Researcher: The target is a bacterial ABM domain-containing protein: MFVHMSIHSPRDAFRDHLRDSMHRFGGALENVDGFIDGGVFEDEKTGQLIGMCRWRSRQDMEENIHVAAEAVQHDDFDRWEYNPPTSFLLEEK

The starting nanobody, numbered sequentially, is: QVQLVESGGGLVQAGDSLRVSCAGSGFLFDLANLGWFRQAPGKEREFVASIGLLGDTEYADSVRGRFTISRDNAESMMYLQMNSLKPEDTAVYYCAANLKKKGSLTDEEEYDYWGQGTQVTVSS

A model of the two together, with the target as the first chain:
């Protein structure tokens, strides 16, 4: 199992825009081959938004993650976030 | 809007080192496959190096062992460290991004977006 995780720091005025974008990202993957599931979470201490997408394999993610990127390609992330997200590529041990 | 902006080009002597940079904005930088291409006067644009979204790298034979591609997703930056520069490395260097389904990153047709280029000149 392989996980793509991202940590986003939304500007207060654009939190809902970013949350909606993250849901559209995960939603675009619903029927994509190799996608297991995903979710959008909020860190209670910091208010950061965390996206997680689980994949059957590294290759499945690499080949298909573009479907999700395309679903949010017109979103204005530079305006909505303080900085680019921190991302992680995680292999299950 | 997707933007790629190169910087760090200049005039150097043969044997010198130079680092060129590419700043990306308006897209999910960490999900992009990225590449460097170059074009010398009167020549076709050619592949230099690529770095995939998983961090895997590829190099043209002419630069392997001398050039190092890297990315800093936190800063939305890609770099090309060019060591042991030769006059034949003189070219405009372009950064490029693939945001669609990944094919062969050595092919310029795979890249959806391109920067304006930065000039690197290596004198003998």
């Amino acid at each position: 199992m392989f996980v793509h995780m991202s940590i986003h720091s939304p500007r207060d005025a654009f939190r809902d825009h970013l949350r909606d974008s993250m849901h559209r990202f995960g939603g675009a993957l619903e029927n994509v081959d190799g996608f297991i599931d995903g979710g959008v979470f909020e860190d209670e201490k910091t208010g950061q938004l965390i996206g997680m997408c689980r994949w059957r394999s590294r290759q499945d993610m690499e080949e298909n993650i573009h479907v999700a990127a395309e679903a949010v390609q017109h979103d204005d992330f530079d305006r909505w976030e303080y900085n680019p997200p921190t991302s992680f590529l995680l292999e299950e041990k | 809007q997707v933007q790629l902006v190169e910087s760090g080009g200049g005039l150097v002597q043969a044997g010198d080192s130079l680092r060129v940079s590419c700043a990306g904005s308006g897209f999910l930088f960490d999900l992009a496959n990225l590449g460097w291409f170059r074009q010398a006067p009167g020549k076709e644009r050619e592949f230099v190096a690529s770095i995939g979204l998983l961090g895997d790298t590829e190099y043209a034979d002419s630069v392997r062992g001398r050039f190092t591609i890297s990315r800093d997703n936190a800063e939305s930056m890609m770099y090309l460290q060019m060591n042991s520069l030769k006059p034949e490395d003189t070219a405009v260097y372009y950064c490029a991004a693939n945001l669609k389904k990944k094919g062969s990153l050595t092919d310029e047709e795979e890249y959806d977006y391109w920067g304006q280029g930065t000039q690197v000149t290596v004198s003998s």

Modeller: All structures and outcomes here are computed predictions, not measurements.

Researcher: Is E110N, in the binder's CDR3, a gain or a loss for binding?

Modeller: A large predicted loss. E110 has no steady target contact, yet with asparagine there no reliable pose emerges. The contacts don't explain it, and the starting design remains the template.

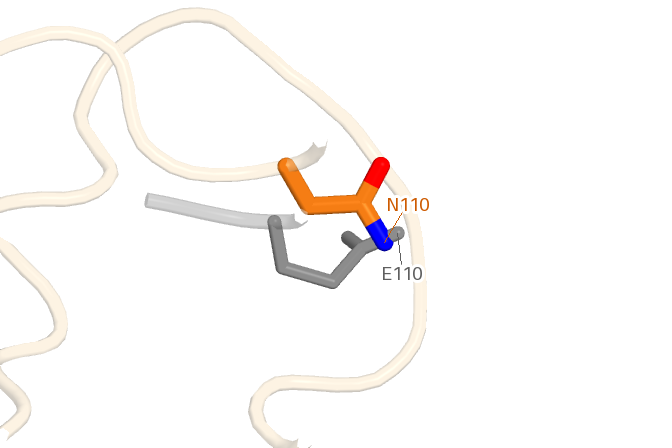
E110N, with no target residue near enough to draw; close-ups show old side chains in gray, new ones in orange and target residues in blue. Throughout, dashed lines are the polar contacts of just the one model drawn; the text follows the consensus of the predictions, so the two can differ.

Researcher: Does L99F+D107T, both in CDR3, improve binding, or is it a liability?

Modeller: It improves predicted binding and becomes the template. L99 only grazes the target's H66, whereas F99 lies against H66, A69 and E70, along a helix. Position 107 makes no steady contact either way. The broad ring plausibly covers the helix better, though neither edit is tested alone.

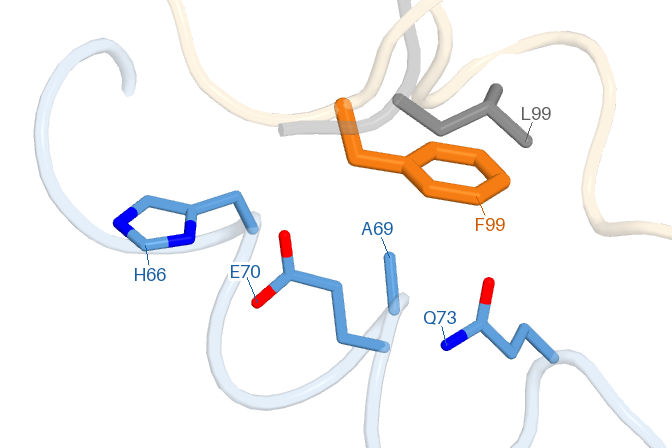
L99F beside target residues H66, A69, E70 and Q73.

Researcher: Does the F99M variant bind more tightly than the template?

Modeller: No, predicted binding is much weaker. Methionine merely brushes the target's H66 and A69, and the binder's Y113 loses its hydrogen bond to target Q73. Hydrophobicity alone seems insufficient; a flexible chain cannot offer the ring's flat face.

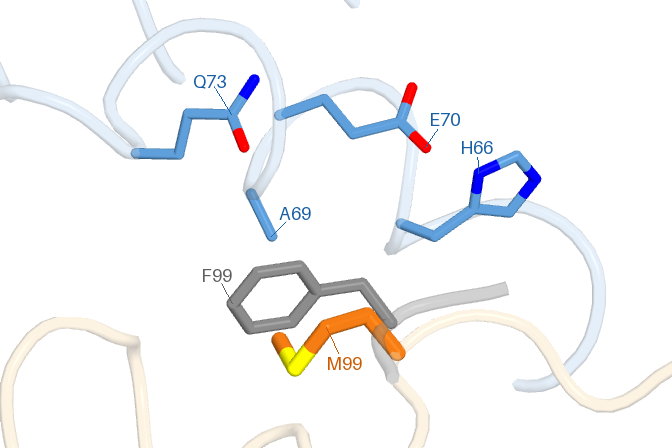
F99M beside target residues H66, A69, E70 and Q73.

Researcher: Does F99W+Y113S leave binding intact?

Modeller: No, it impairs predicted binding. Tryptophan rests on the target's Q73 instead of H66, A69 and E70, while serine loses the tyrosine's hydrogen bond to Q73. Either the bulkier ring or the lost bond could be responsible.

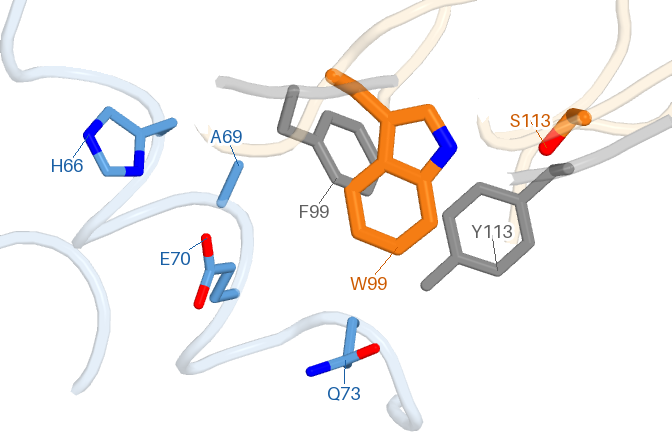
F99W+Y113S with target residues H66, A69, E70 and Q73.

Researcher: Is G26Q+L31N+K101G, spanning CDR1 and CDR3, a gain or a loss?

Modeller: A large predicted loss, with no dependable pose. In the template, G26 barely meets the target, L31 packs against its H4, F25, I65 and A69, and K101 forms a salt bridge with its E62. A polar residue on that largely hydrophobic patch may be costly, but the three effects cannot be separated.

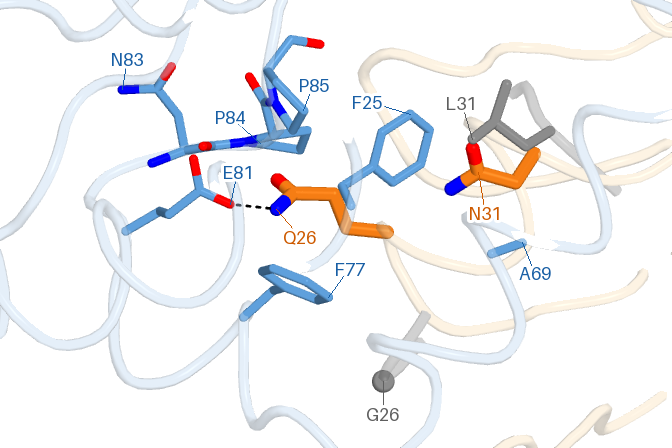
L31N and G26Q, with target residues including F25, A69, F77 and P85.

Researcher: Does N98V, in CDR3, help or hurt?

Modeller: It helps predicted binding and is carried forward. Neither side chain steadily touches the target. Elsewhere, the binder's F27 gains packing on target H8 and F25, L28 leaves F25, and Q1 forms a backbone hydrogen bond with target Q73. Valine may act indirectly, by influencing how the loops sit.

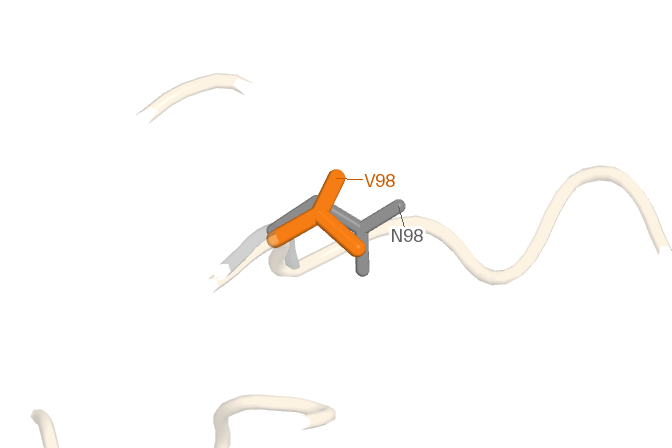
N98V, with no target residue near enough to draw.

Researcher: Does L31Y bind more tightly than the template?

Modeller: No, it is predicted to bind more weakly. Tyrosine meets the same target residues as leucine, H4, F25, I65 and A69, but the pose shifts, and the contacts just gained by the binder's F27 and Q1 disappear. CDR2 picks up others, but the ring seems too large for the original fit.

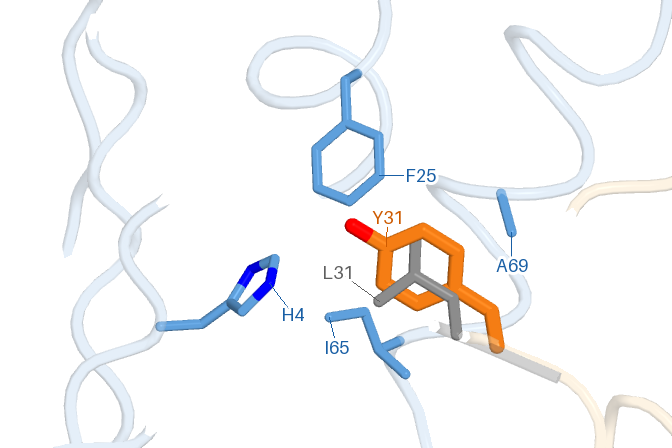
L31Y against target residues H4, F25, I65 and A69.

Researcher: Does D30Q, in CDR1, leave binding intact?

Modeller: Yes, and the prediction improves, so it joins the template. Aspartate hydrogen-bonds to S87 on a target strand. Glutamine keeps that bond, packs on target P85 and bonds to its backbone. The longer amide can donate hydrogen bonds as well as accept them, which probably suits this spot.

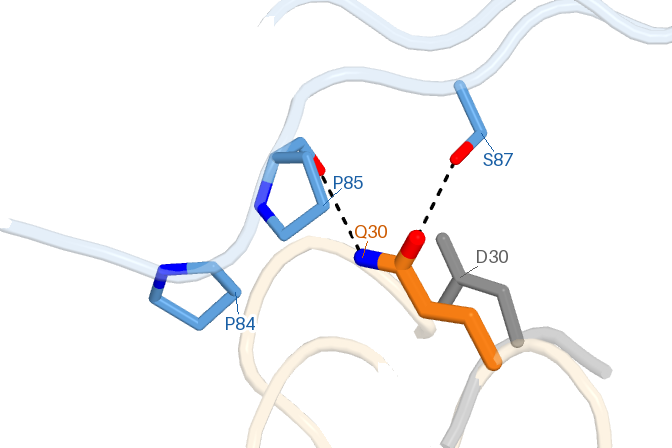
D30Q beside target residues P84, P85 and S87.

Researcher: Is G52T+G103R+E110N a gain or a loss?

Modeller: Seemingly neither; the prediction is a wash, and the template stays. In CDR2, T52 adds only a glancing touch on the target's E62, while positions 103 and 110 make no steady contact. E110N is tolerated here, so its earlier effect appears to depend on the surrounding sequence.

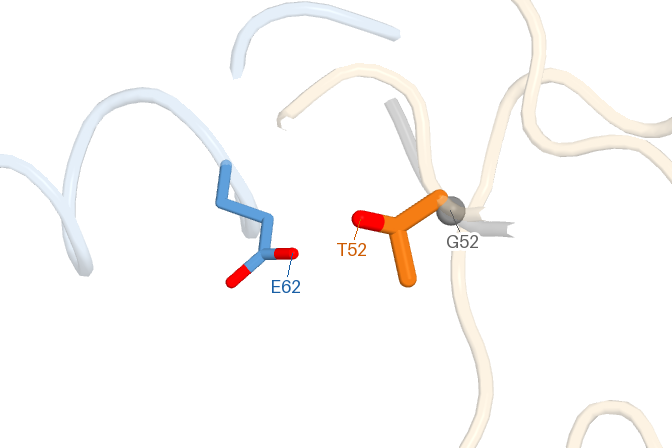
G52T near target residue E62.

Researcher: Does A32L+G52T+L54M, across CDR1 and CDR2, improve binding, or is it a liability?

Modeller: It improves predicted binding, and all three enter the template. L54 packs on the target's R58 and E62; methionine also reaches F2, M61 and L89, spanning helix and strands. The binder's D56 gains a salt bridge to R58, while K101 loses its bridge to E62. With L32 making no steady contact and T52 hardly any, methionine's reach is the likeliest explanation, though it isn't isolated.

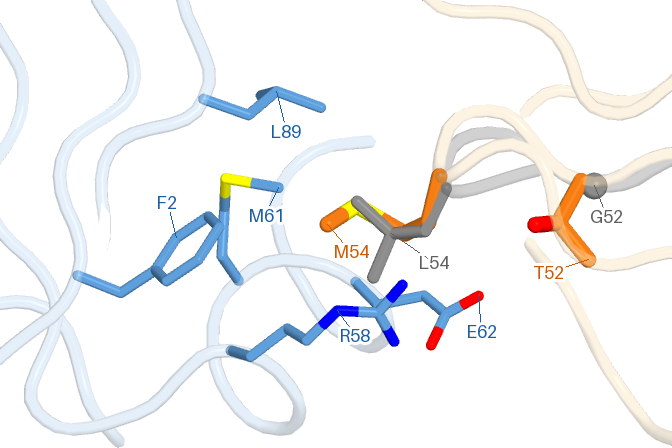
L54M and G52T with target residues F2, R58, M61, E62 and L89.

Researcher: Does F99R bind more tightly than the template?

Modeller: No, modelled binding is weaker. F99 now covers the target's H66, A69, E70 and Q73. Arginine keeps only Q73, hydrogen-bonding to it as the binder's Y113 loses its own bond there. That exchange apparently cannot replace packing along the helix.

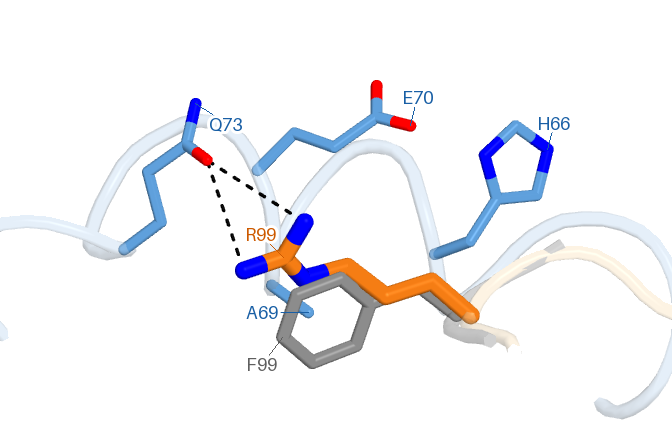
F99R beside target residues H66, A69, E70 and Q73.

Researcher: Does L28F+T52H+F99N leave binding intact?

Modeller: No, predicted binding suffers badly, and no credible pose remains. The edits enlarge L28, which sits against the target's V72, Q73 and F77, enlarge T52 beside its E62, and remove the ring at 99. That removal fits the earlier losses, but crowding may also contribute.

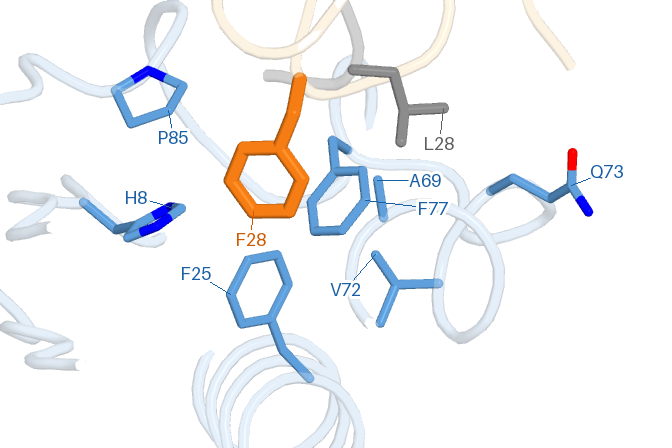
L28F with target residues including V72, Q73 and F77.

Researcher: Is K100T, in CDR3, a gain or a loss?

Modeller: A predicted loss. Both residues pack on the target's H66, and threonine even adds a hydrogen bond to it. The contacts don't explain the decline, but an extra bond is evidently no guarantee.

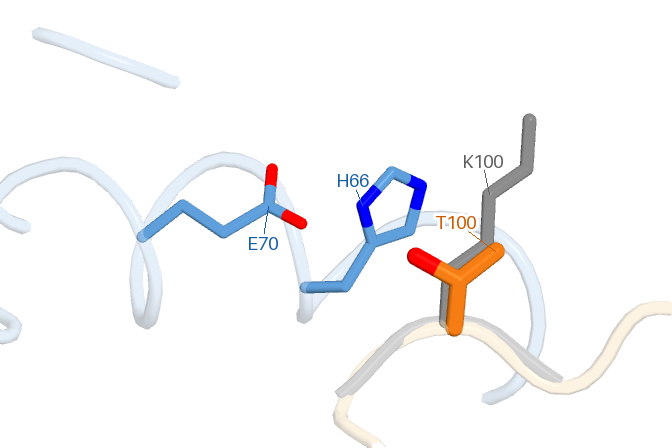
K100T near target residues H66 and E70.

Researcher: Does M54D help or hurt?

Modeller: It is a serious predicted liability. Aspartate forms a salt bridge with the target's R58, but sits near the like-charged E62 and loses methionine's packing on F2 and M61. Repulsion and lost hydrophobic contact probably outweigh the bridge.

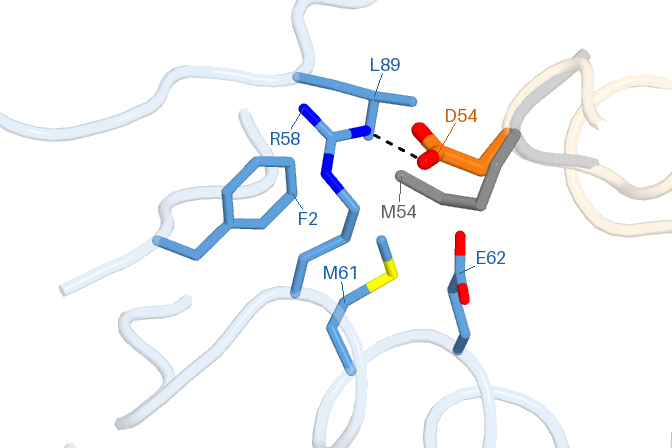
M54D among target residues F2, R58, M61, E62 and L89.

Researcher: Does M54F+D112K bind more tightly than the template?

Modeller: No, computed binding is weaker. Phenylalanine touches the same target residues as methionine, and position 112 in CDR3 has no steady contact before or after. A rigid ring might fit less well, or the charge reversal might matter; the contacts don't say.

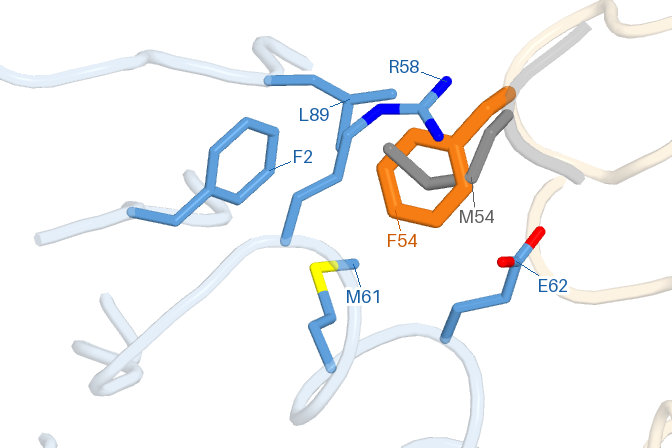
M54F among target residues F2, R58, M61, E62 and L89.

Researcher: Does F27S+Q30L leave binding intact?

Modeller: No, it is expected to impair binding. Serine keeps the target's F77 and P85 and bonds to E81, but gives up H4, H8 and F25. Leucine packs on target S87, without glutamine's hydrogen bonds to S87 and the P85 backbone. Either sacrifice could account for the result.

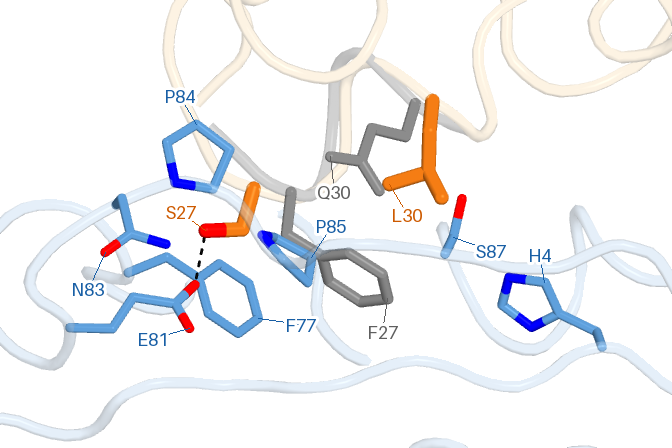
F27S+Q30L with target residues including H4, F77, E81, P85 and S87.

Researcher: Is F27H a gain or a loss?

Modeller: Neither, as modelled, so F27 stays. Histidine leaves the target's H4, H8 and F25 but keeps F77 and P85, and hydrogen-bonds to D78, E81 and the N83 backbone. Meanwhile the binder's Q30 loses its bonds. The gains and losses seem to cancel.

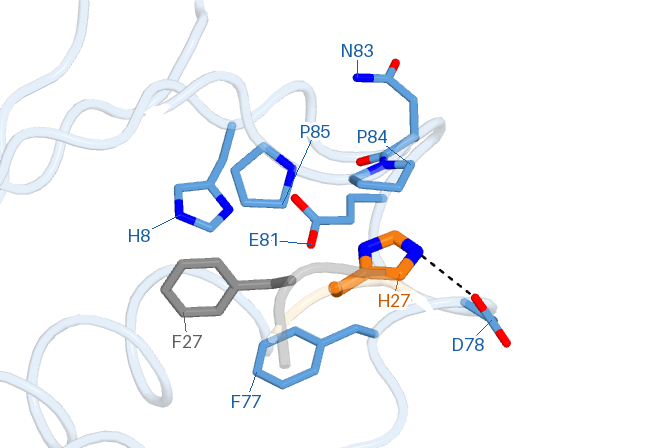
F27H with target residues including F77, D78, E81, N83 and P85.

Researcher: Which design is best overall?

Modeller: The template carrying D30Q+A32L+G52T+L54M+N98V+L99F+D107T, which has a confidently modelled interface and far better predicted binding than the start.

Its sequence is: QVQLVESGGGLVQAGDSLRVSCAGSGFLFQLLNLGWFRQAPGKEREFVASITLMGDTEYADSVRGRFTISRDNAESMMYLQMNSLKPEDTAVYYCAAVFKKKGSLTTEEEYDYWGQGTQVTVSS

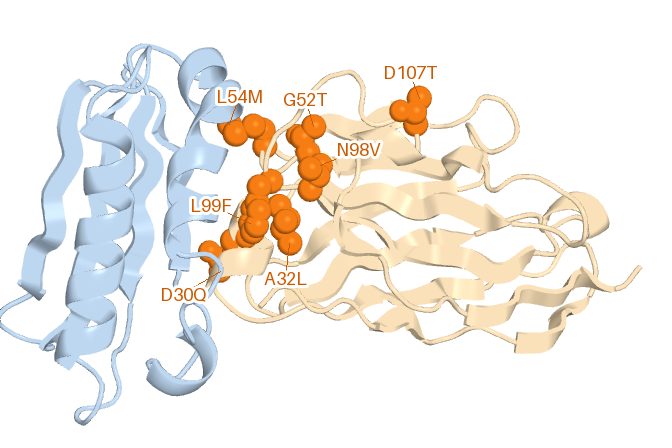
The final complex, with the target pale blue, the binder pale orange and side chains that differ from the start as orange spheres.

Researcher: What does this target want from a binder?

Modeller: The predictions favor well-fitted hydrophobic packing, edged with polar contacts. In CDR3, that means phenylalanine at 99 along the target's H66, A69, E70 and Q73, supported by K100 and Y113, with valine at 98 helping indirectly. In CDR2, they favor flexible, nonpolar methionine at 54, reaching the target's F2, M61 and L89. In CDR1, they favor a ring at 27, leucines at 28 and 31 on the target surface around F25, V72 and F77, and glutamine at 30 bonding to target P85 and S87.

They disfavor replacing the binder's F99, enlarging L31 to tyrosine, shortening K100 to threonine, or putting an acid at 54 beside the target's E62. Here, a new hydrogen bond or salt bridge tends not to repay lost packing.